User: What chemical problem does a binder face on Prp, the ribosomal processing cysteine protease from Eubacteriales? The starting design is a nanobody.

Target sequence: MTIIQIENDPGHYKLVAIGHAGRAEGEDGNLVCAAVSALTQTLVQFCRDRSSRIAQYNDRIGDADIYIRACTIRPDPEISGAFALVETGLRMVEKSNPGRIQIVGGESMHTE

Starting nanobody: EVQLVESGGGLVQAGGSLRLSCVASGITIGNDLMAWYRQPPGNERDWVATILGSITDYADSVKGRFTVSRDNAKNTLYLQMNSLEPEDTATYYCWDFNYFIWGQGTLVTVSS

Folding the sequences together gives this model.
């Protein structure tokens, strides 16, 4: 299972994805891992391209993990939007592939 | 000051066991997403295990041999390592996502 945590607070943007998503029976390759990798690595590249305006910046792309931390002096709507877009994509993958990834953090704005 | 301090490393023969500790000070680790990483000599840092609340996950190479756990009363993260192999030789680091901090590392050497 891949565990994903996202923080998207003003000036403080973090994401981690750790662990391998399990392969479904009969799956050719690991499609969930490929989808998670595409979304998360896109976010990393997006932030790398803008790293000159990021006060504290760290990233890693590993075999079974990826993380990114971007701290900006002021709230950055472009970076916040990129994190929100990637979170949306990851939640779509989670919904379509129960038990293969789990997203934790990012409060639900759910009202009953 | 916020700090993570690893301990429990050392020299052990193949097939042996070690228990690593990571004591947090200046923060309460609570239910933070925390992980163990390891860096073999001359290599990149690799993900080993993750804990988030009661959820745990492991790299394939250590699954079934290593167990991550947390004792919130002691503000401490543990890694129980059993059936150690020479390939497990590395400096082991703990990491906290919420504070984005690393410990100093503790060296584990597994001799054949």
């Amino acid at each position: 299972m891949t565990i994903i945590q996202i923080e998207n607070d003003p000036g403080h943007y973090k994401l981690v994805a750790i662990g391998h998503a399990g392969r479904a029976e009969g799956e050719d390759g690991n499609l969930v891992c490929a989808a998670v990798s595409a979304l998360t690595q896109t976010l990393v590249q997006f932030c790398r391209d803008r790293s000159s305006r990021i006060a504290q910046y760290n990233d890693r792309i590993g075999d079974a993990d990826i993380y990114i931390r971007a701290c900006t002096i002021r709230p950055d709507p472009e970076i916040s939007g990129a994190f929100a877009l990637v979170e949306t994509g990851l939640r779509m993958v989670e919904k379509s592939n129960p038990g293969r990834i789990q997203i934790v953090g990012g409060e639900s704005m759910h009202t009953e | 000051e916020v700090q993570l301090v690893e301990s429990g490393g050392g020299l052990v023969q193949a097939g042996g066991s070690l228990r690593l500790s990571c004591v947090a000070s200046g923060i309460t680790i609570g239910n933070d997403l925390m992980a163990w990483y390891r860096q073999p000599p001359g290599n990149e840092r690799d993900w080993v295990a993750t804990i988030l609340g009661s959820i745990t996950d492991y790299a394939d190479s250590v699954k079934g041999r290593f167990t991550v756990s947390r004792d919130n009363a002691k503000n401490t993260l543990y890694l129980q390592m059993n059936s150690l192999e020479p390939e497990d030789t590395a400096t082991y680091y703990c990491w906290d996502f919420n504070y984005f901090i690393w410990g100093q590392g503790t060296l584990v050497t597994v001799s054949s």

Reply: The site is mostly beta strands, with hydrophobic side chains lying among polar and charged ones. A binder has to cover the greasy patches without stranding the polar groups beside them. All structures and outcomes here are computed predictions, plausible but untested by experiment.

With each chain numbered sequentially, the nanobody's CDR1 meets target Q5 and V16, its CDR2 meets target I3, I18 and V104, and its CDR3 spans the strands carrying target K14 and Y67. Framework residues extend the contact to target R60 and D65.

User: Any predicted binding penalty from L33I/F97L?

Reply: Yes, a large one is predicted. In the starting design, binder L33 in CDR1 rests against target Q5 and V16, while F97 in CDR3 covers target Q5, K14, L15 and V16 and makes a backbone hydrogen bond to K14. The variant cannot be placed reliably on the target. Reshaping both side chains may spoil their shared patch, but this variant cannot apportion the blame.

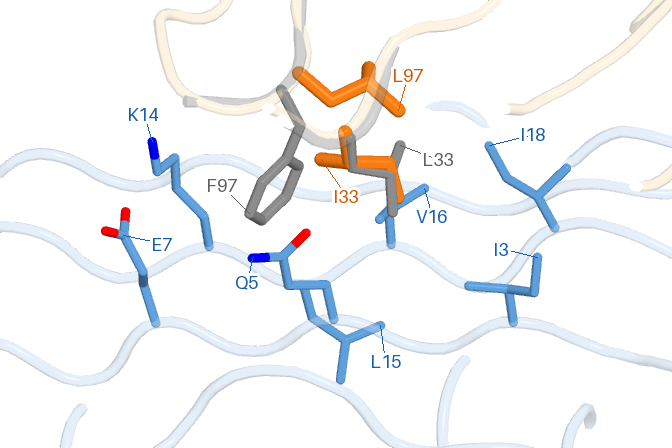
L33I/F97L is laid onto the earlier pose near target Q5, K14 and V16, with old side chains gray, new ones orange and target residues blue. The close-ups each come from a single predicted structure, whose polar contacts are dashed; the text follows the consensus of the predictions, so the two can differ.

User: Does L52Y reduce the binder's computed affinity?

Reply: No, it is predicted to raise it, and this variant becomes the best design so far. Leucine and tyrosine at this CDR2 position both lie against target V104. The broader ring may cover that valine better, though the packing partner stays the same.

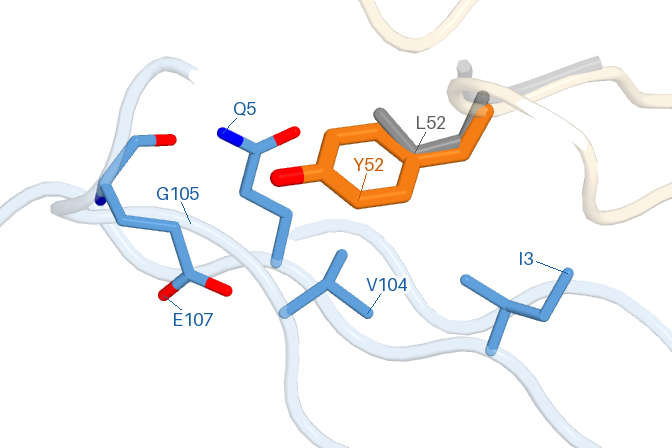
L52Y is shown with target I3, Q5, V104 and G105.

User: Does F100Y tend to improve or spoil binding?

Reply: It is predicted to spoil it badly. Binder F100 in CDR3 sits against target N58, Y67 and R69, and with tyrosine no dependable bound arrangement emerges. The only addition is a hydroxyl, which may lack room or a hydrogen-bonding partner at the ring's tip.

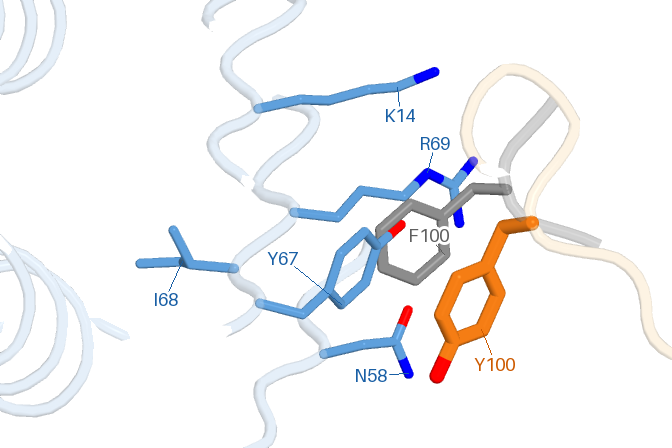
F100Y is shown with target N58, Y67 and R69.

User: Does I55V favour binding or disfavour it?

Reply: It disfavours it in the prediction. Binder I55 in CDR2 presses on target I3, whereas valine only grazes target M1, I3 and Q102. One carbon smaller, it seems to fall short of a snug fit.

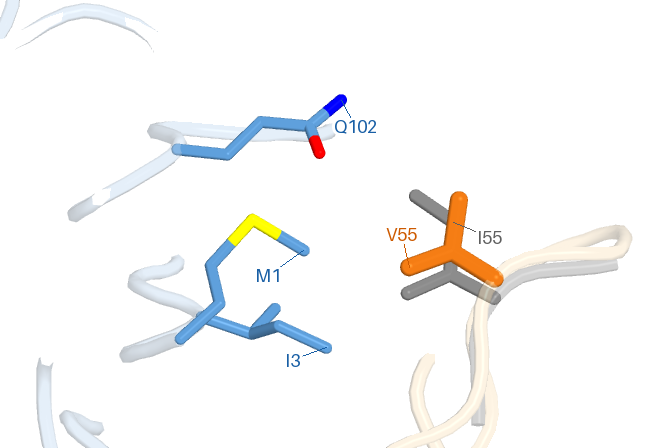
I55V is shown with target M1, I3 and Q102.

User: If the L33V/F100S variant were made, would it lose grip on the target?

Reply: Yes, its modelled grip would loosen greatly. Binder L33 contacts target Q5 and V16, and F100 contacts target N58, Y67 and R69, but the variant has no trustworthy placement. Both substitutions remove nonpolar bulk, so either or both could be responsible.

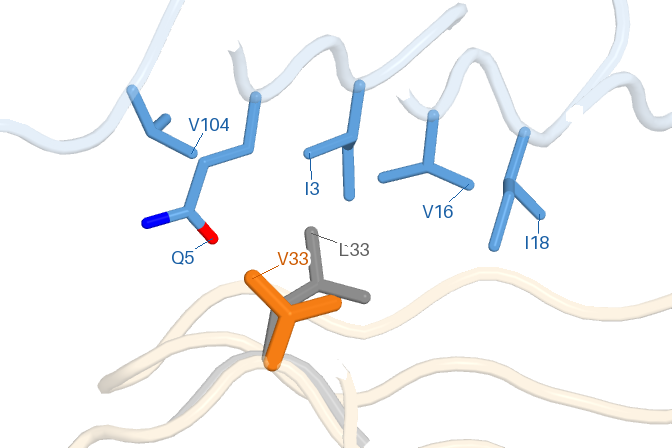
L33V is laid onto the earlier pose near target Q5, V16 and I18.

User: Classify the F97L variant as affinity-enhancing, affinity-reducing or neutral.

Reply: Strongly affinity-reducing, by prediction. Without the ring of binder F97 spread over target Q5, K14, L15 and V16, the nanobody finds no convincing position. Leucine is also hydrophobic, so the ring's size and flatness probably matter. This substitution could account for the L33I/F97L result alone, leaving the effect of L33I unknown.

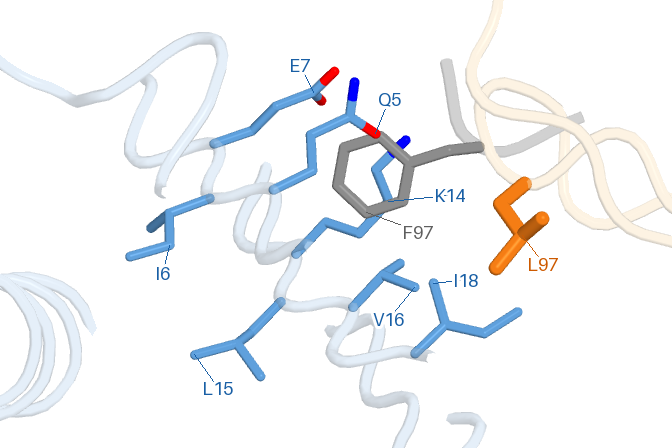
F97L is shown with target Q5, K14, L15 and V16.

User: Any binding penalty expected from I55N?

Reply: Yes, a large one is expected. Binder I55 makes a hydrophobic contact with target I3, and the asparagine variant cannot be docked with confidence. An amide is costly to take out of water and would likely gain little against an isoleucine. Together with I55V, this suggests that both reach and nonpolar surface count here.

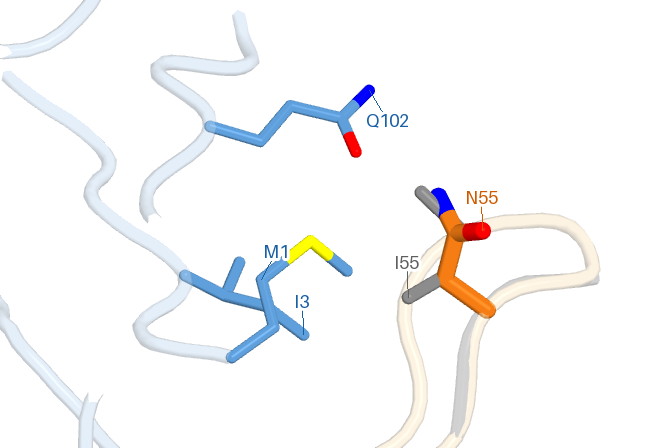
I55N is laid onto the earlier pose near target M1, I3 and Q102.

User: Does G30L reduce the modelled affinity?

Reply: Yes, modelled affinity falls. Neither glycine nor leucine at this CDR1 position keeps a consistent contact with the target, so the contacts do not explain it. Glycine may allow a loop shape that leucine resists.

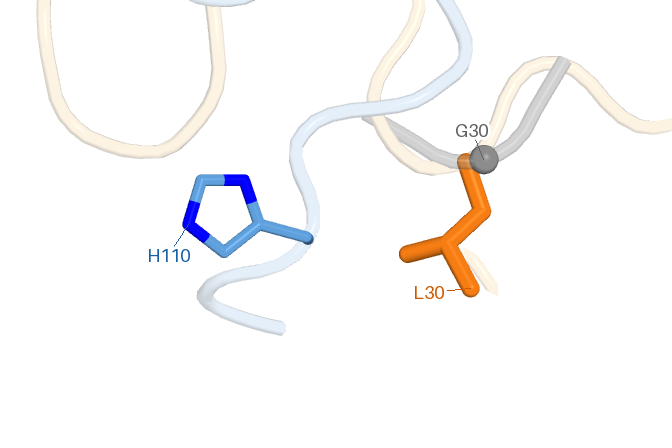
G30L is shown with target H110.

User: Is F100W likely to improve binding or spoil it?

Reply: It is predicted to improve it, so the best design so far now carries L52Y/F100W. Binder F100 touches target N58, Y67 and R69. Tryptophan keeps Y67 and R69, gives up N58, and reaches target K14 and I68. Its larger face may bridge the neighbouring strands better, and the hydrocarbon stems of lysine and arginine make good partners for such a ring.

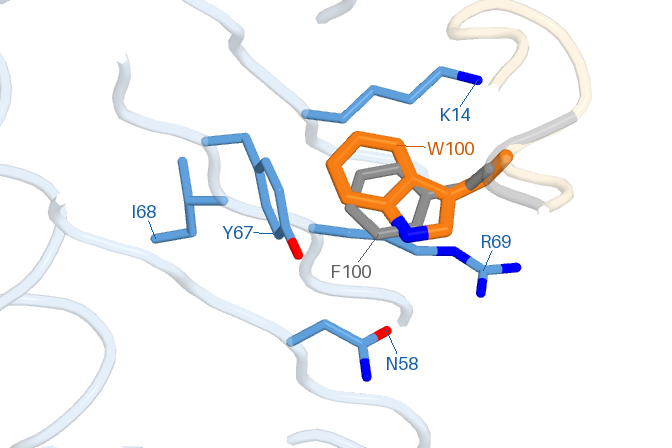
F100W is shown with target K14, N58, Y67, I68 and R69.

User: Does F97E favour binding or disfavour it?

Reply: The prediction heavily disfavours it. The contacts of binder F97 with target Q5 and K14 through V16 disappear as the nanobody adopts another pose. There, glutamate touches target Q56 and C71 and forms a salt bridge and a backbone hydrogen bond with target R69. A charge probably suits the original patch poorly, and the new salt bridge does not appear to compensate.

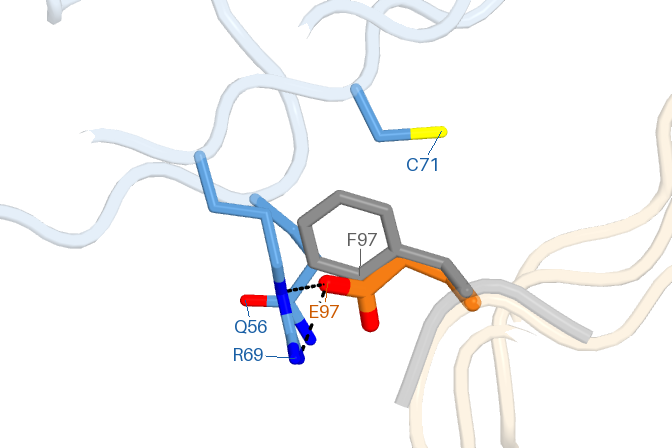
F97E is shown near target Q56, R69 and C71, with the old binder laid onto the new pose.

User: Would a D57E/F97R variant lose grip on the target?

Reply: Yes, its predicted grip would be far looser, again in a different pose. Binder D57 in CDR2 only skims target M1, I3 and G19, while E57 lies against target I73 and R74, forming a salt bridge with the latter. Binder R97 leaves the phenylalanine's patch for target Q56 and C71, with a hydrogen bond to target N58 and a backbone one to target R69, whose like charge is close by. Losing F97 is a plausible cause, although D57E is not separated from it.

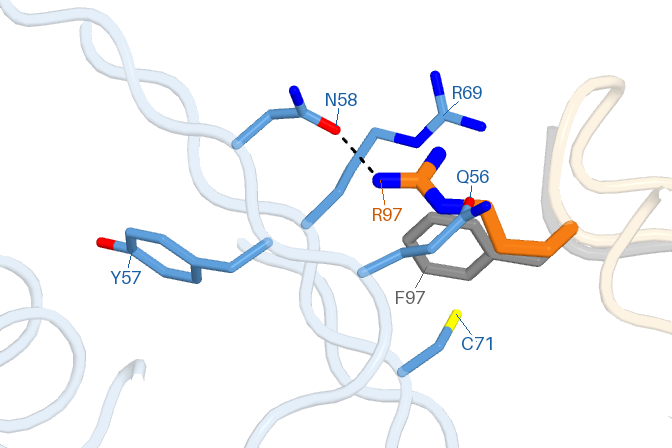
F97R is shown near target Q56, N58, R69 and C71, with the old binder laid onto the new pose.

User: Is the Y52K variant affinity-enhancing, affinity-reducing or neutral?

Reply: Affinity-reducing, as computed. In the best design so far, binder Y52 leans on target V104 and also hydrogen bonds to the backbone of target G105. With lysine the pose changes, and the hydrogen bond goes to the backbone of target A55 instead. A long, charged side chain may be a poor neighbour for the valine.

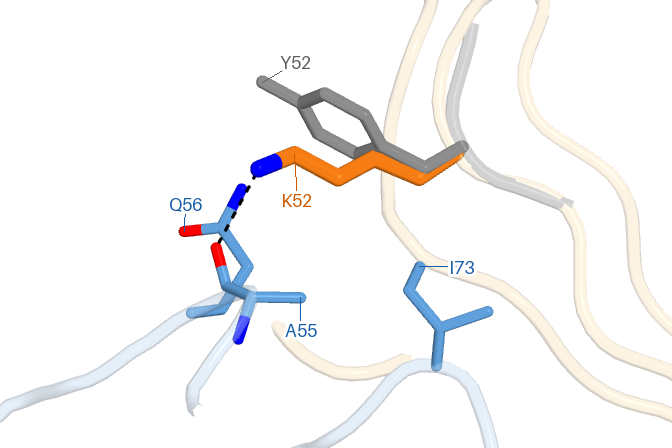
Y52K is shown near target A55, Q56 and I73, with the old binder laid onto the new pose.

User: Any predicted penalty from Y52S/N98K?

Reply: None; it is a predicted bonus. The best design so far becomes L52S/N98K/F100W relative to the start. Binder S52 only brushes target V104 and lacks the tyrosine's bond to target G105, while K98 in CDR3 keeps the backbone hydrogen bond that asparagine makes to target K14. Elsewhere, binder T50 gains packing against target I3, and binder I55 against target Q102. A small serine may let CDR2 settle differently, but neither substitution can be credited alone.

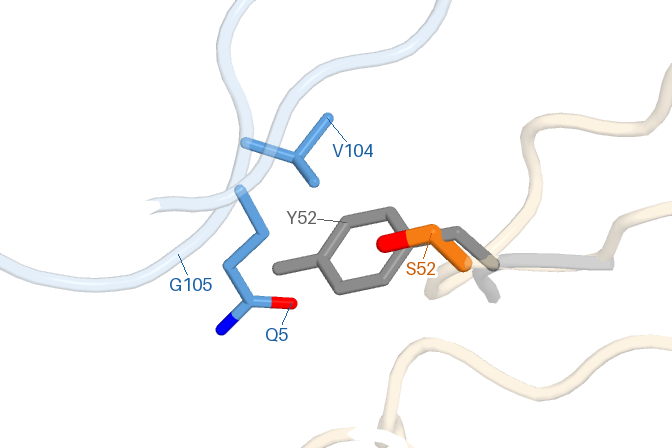
Y52S is shown with target Q5, V104 and G105.

User: On this new background, does F97L reduce the computed affinity?

Reply: Yes, computed affinity drops sharply. This time leucine can be placed, retaining contact with target Q5 and V16 and the backbone bond to target K14, but it loses the ring's packing against K14 and L15. Binder T50 also slips off target I3, and binder I55 off target Q102, although binder W100 picks up target N58. The phenylalanine may therefore help seat CDR2 as well as its own loop.

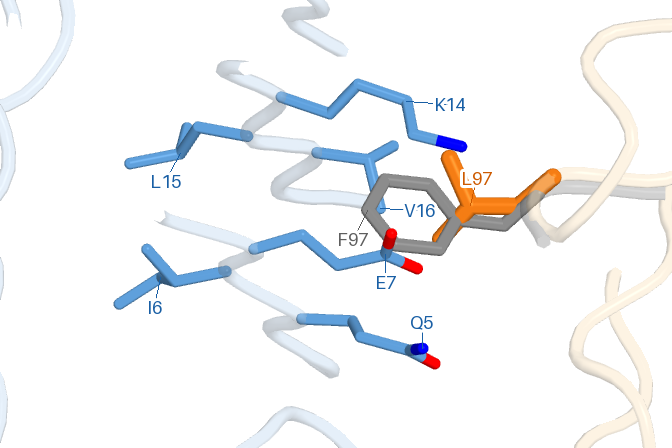
F97L is shown with target Q5, E7, K14, L15 and V16.

User: Does I55Y/D57S tend to improve or spoil binding?

Reply: It seems to do neither in the prediction, so it is not carried forward. Binder Y55 trades isoleucine's contact with target I3 for target M1, stays against target Q102 and adds a hydrogen bond to it. Binder S57, like the aspartate, hardly meets the target.

Elsewhere, binder Y37 gains contact with target Y67, binder D46 forms a salt bridge with target R60, and binder T50 shifts from target I3 to I18. The gains may simply offset the lost cover on I3.

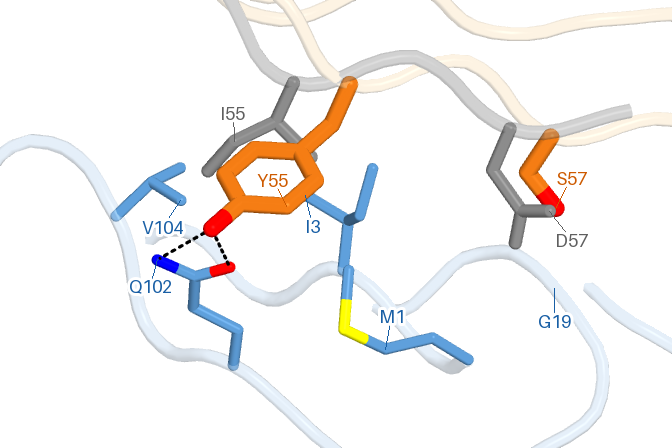
I55Y/D57S is shown with target M1, I3, G19 and Q102.

User: Does the reversal W100F favour binding or disfavour it?

Reply: Neither, it seems from the prediction, and W100 stays. Phenylalanine now reaches the same target residues as tryptophan, namely K14, Y67, I68 and R69, and binder W95 gains contact with target Y67. Tryptophan's earlier advantage thus appears to depend on the rest of the binder.

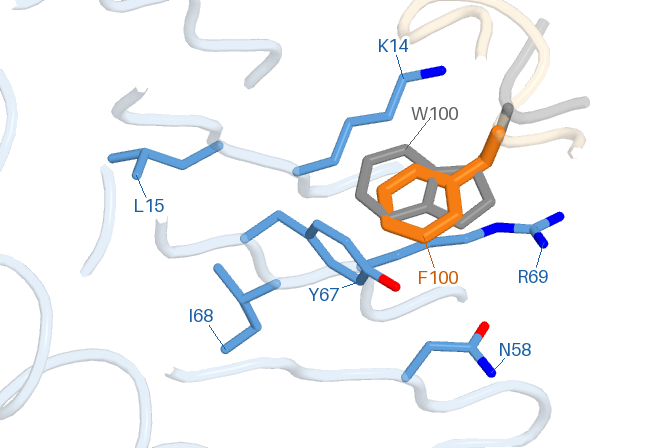
W100F is shown with target K14, Y67, I68 and R69.

User: If L33T/W95Y were made, would it lose grip?

Reply: Yes, its grip is expected to loosen greatly. Binder L33 and the CDR3 residue W95 both bear on target V16, with L33 also touching target Q5, and the variant yields no reliable complex. Smaller, more polar side chains may cover that valine poorly, though their separate effects are unknown.

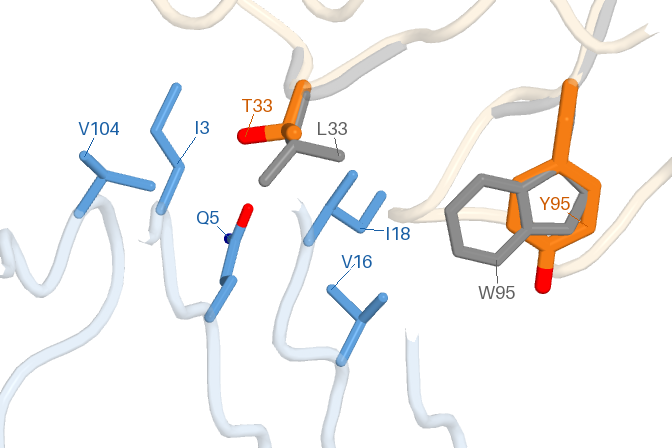
L33T/W95Y is laid onto the earlier pose near target Q5, V16 and I18.

User: Classify the K98R variant as affinity-enhancing, affinity-reducing or neutral.

Reply: Predicted to be about neutral, so binder K98 is kept. Lysine and arginine both make the backbone hydrogen bond to target K14, as asparagine does. That bond seems to tolerate different side chains, and this swap also preserves the charge.

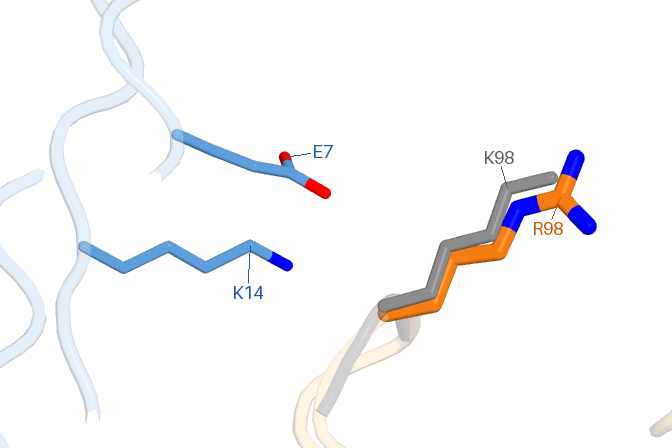
K98R is shown with target E7 and K14.

User: Which design comes out best overall?

Reply: The L52S/N98K/F100W variant, which is predicted to bind far better than the start and has a confidently modelled interface.

Final sequence: EVQLVESGGGLVQAGGSLRLSCVASGITIGNDLMAWYRQPPGNERDWVATISGSITDYADSVKGRFTVSRDNAKNTLYLQMNSLEPEDTATYYCWDFKYWIWGQGTLVTVSS

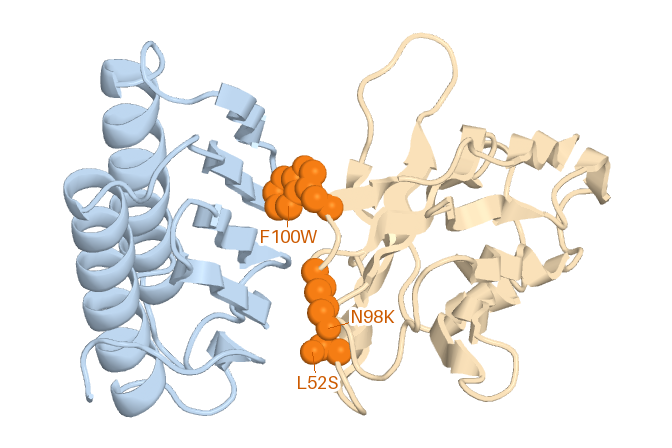
The final complex has the target in pale blue and the binder in pale orange, with the L52S/N98K/F100W side chains as orange spheres.

User: What does this target want from a binder?

Reply: The predictions favour aromatic CDR3 side chains laid across its strands. The clearest preference is for binder F97 over target Q5, K14, L15 and V16, since every variant replacing it fares far worse. Binder position 100 suits tryptophan against target K14, Y67, I68 and R69, or about equally phenylalanine in the final background.

In CDR2, they favour a sizeable side chain with nonpolar surface at position 55. Isoleucine meets target I3 and Q102, and tyrosine is tolerated alongside D57S. Position 52 can be small, at least when serine comes with N98K, and position 98 accepts lysine or arginine while keeping the backbone bond to target K14.

Binder L33 and W95 cover target V16 and look worth keeping, though they are only ever changed in paired substitutions. Framework Y37, R45, W47 and W102 complete the modelled interface around target D65, R60, I18 and Y67, respectively, but no variant probes them.

The predictions argue against leucine or a charge at binder position 97, tyrosine at 100, valine or asparagine at 55, lysine at 52, and leucine in place of G30. They also give no reason to trade the central aromatic packing for salt bridges in another pose.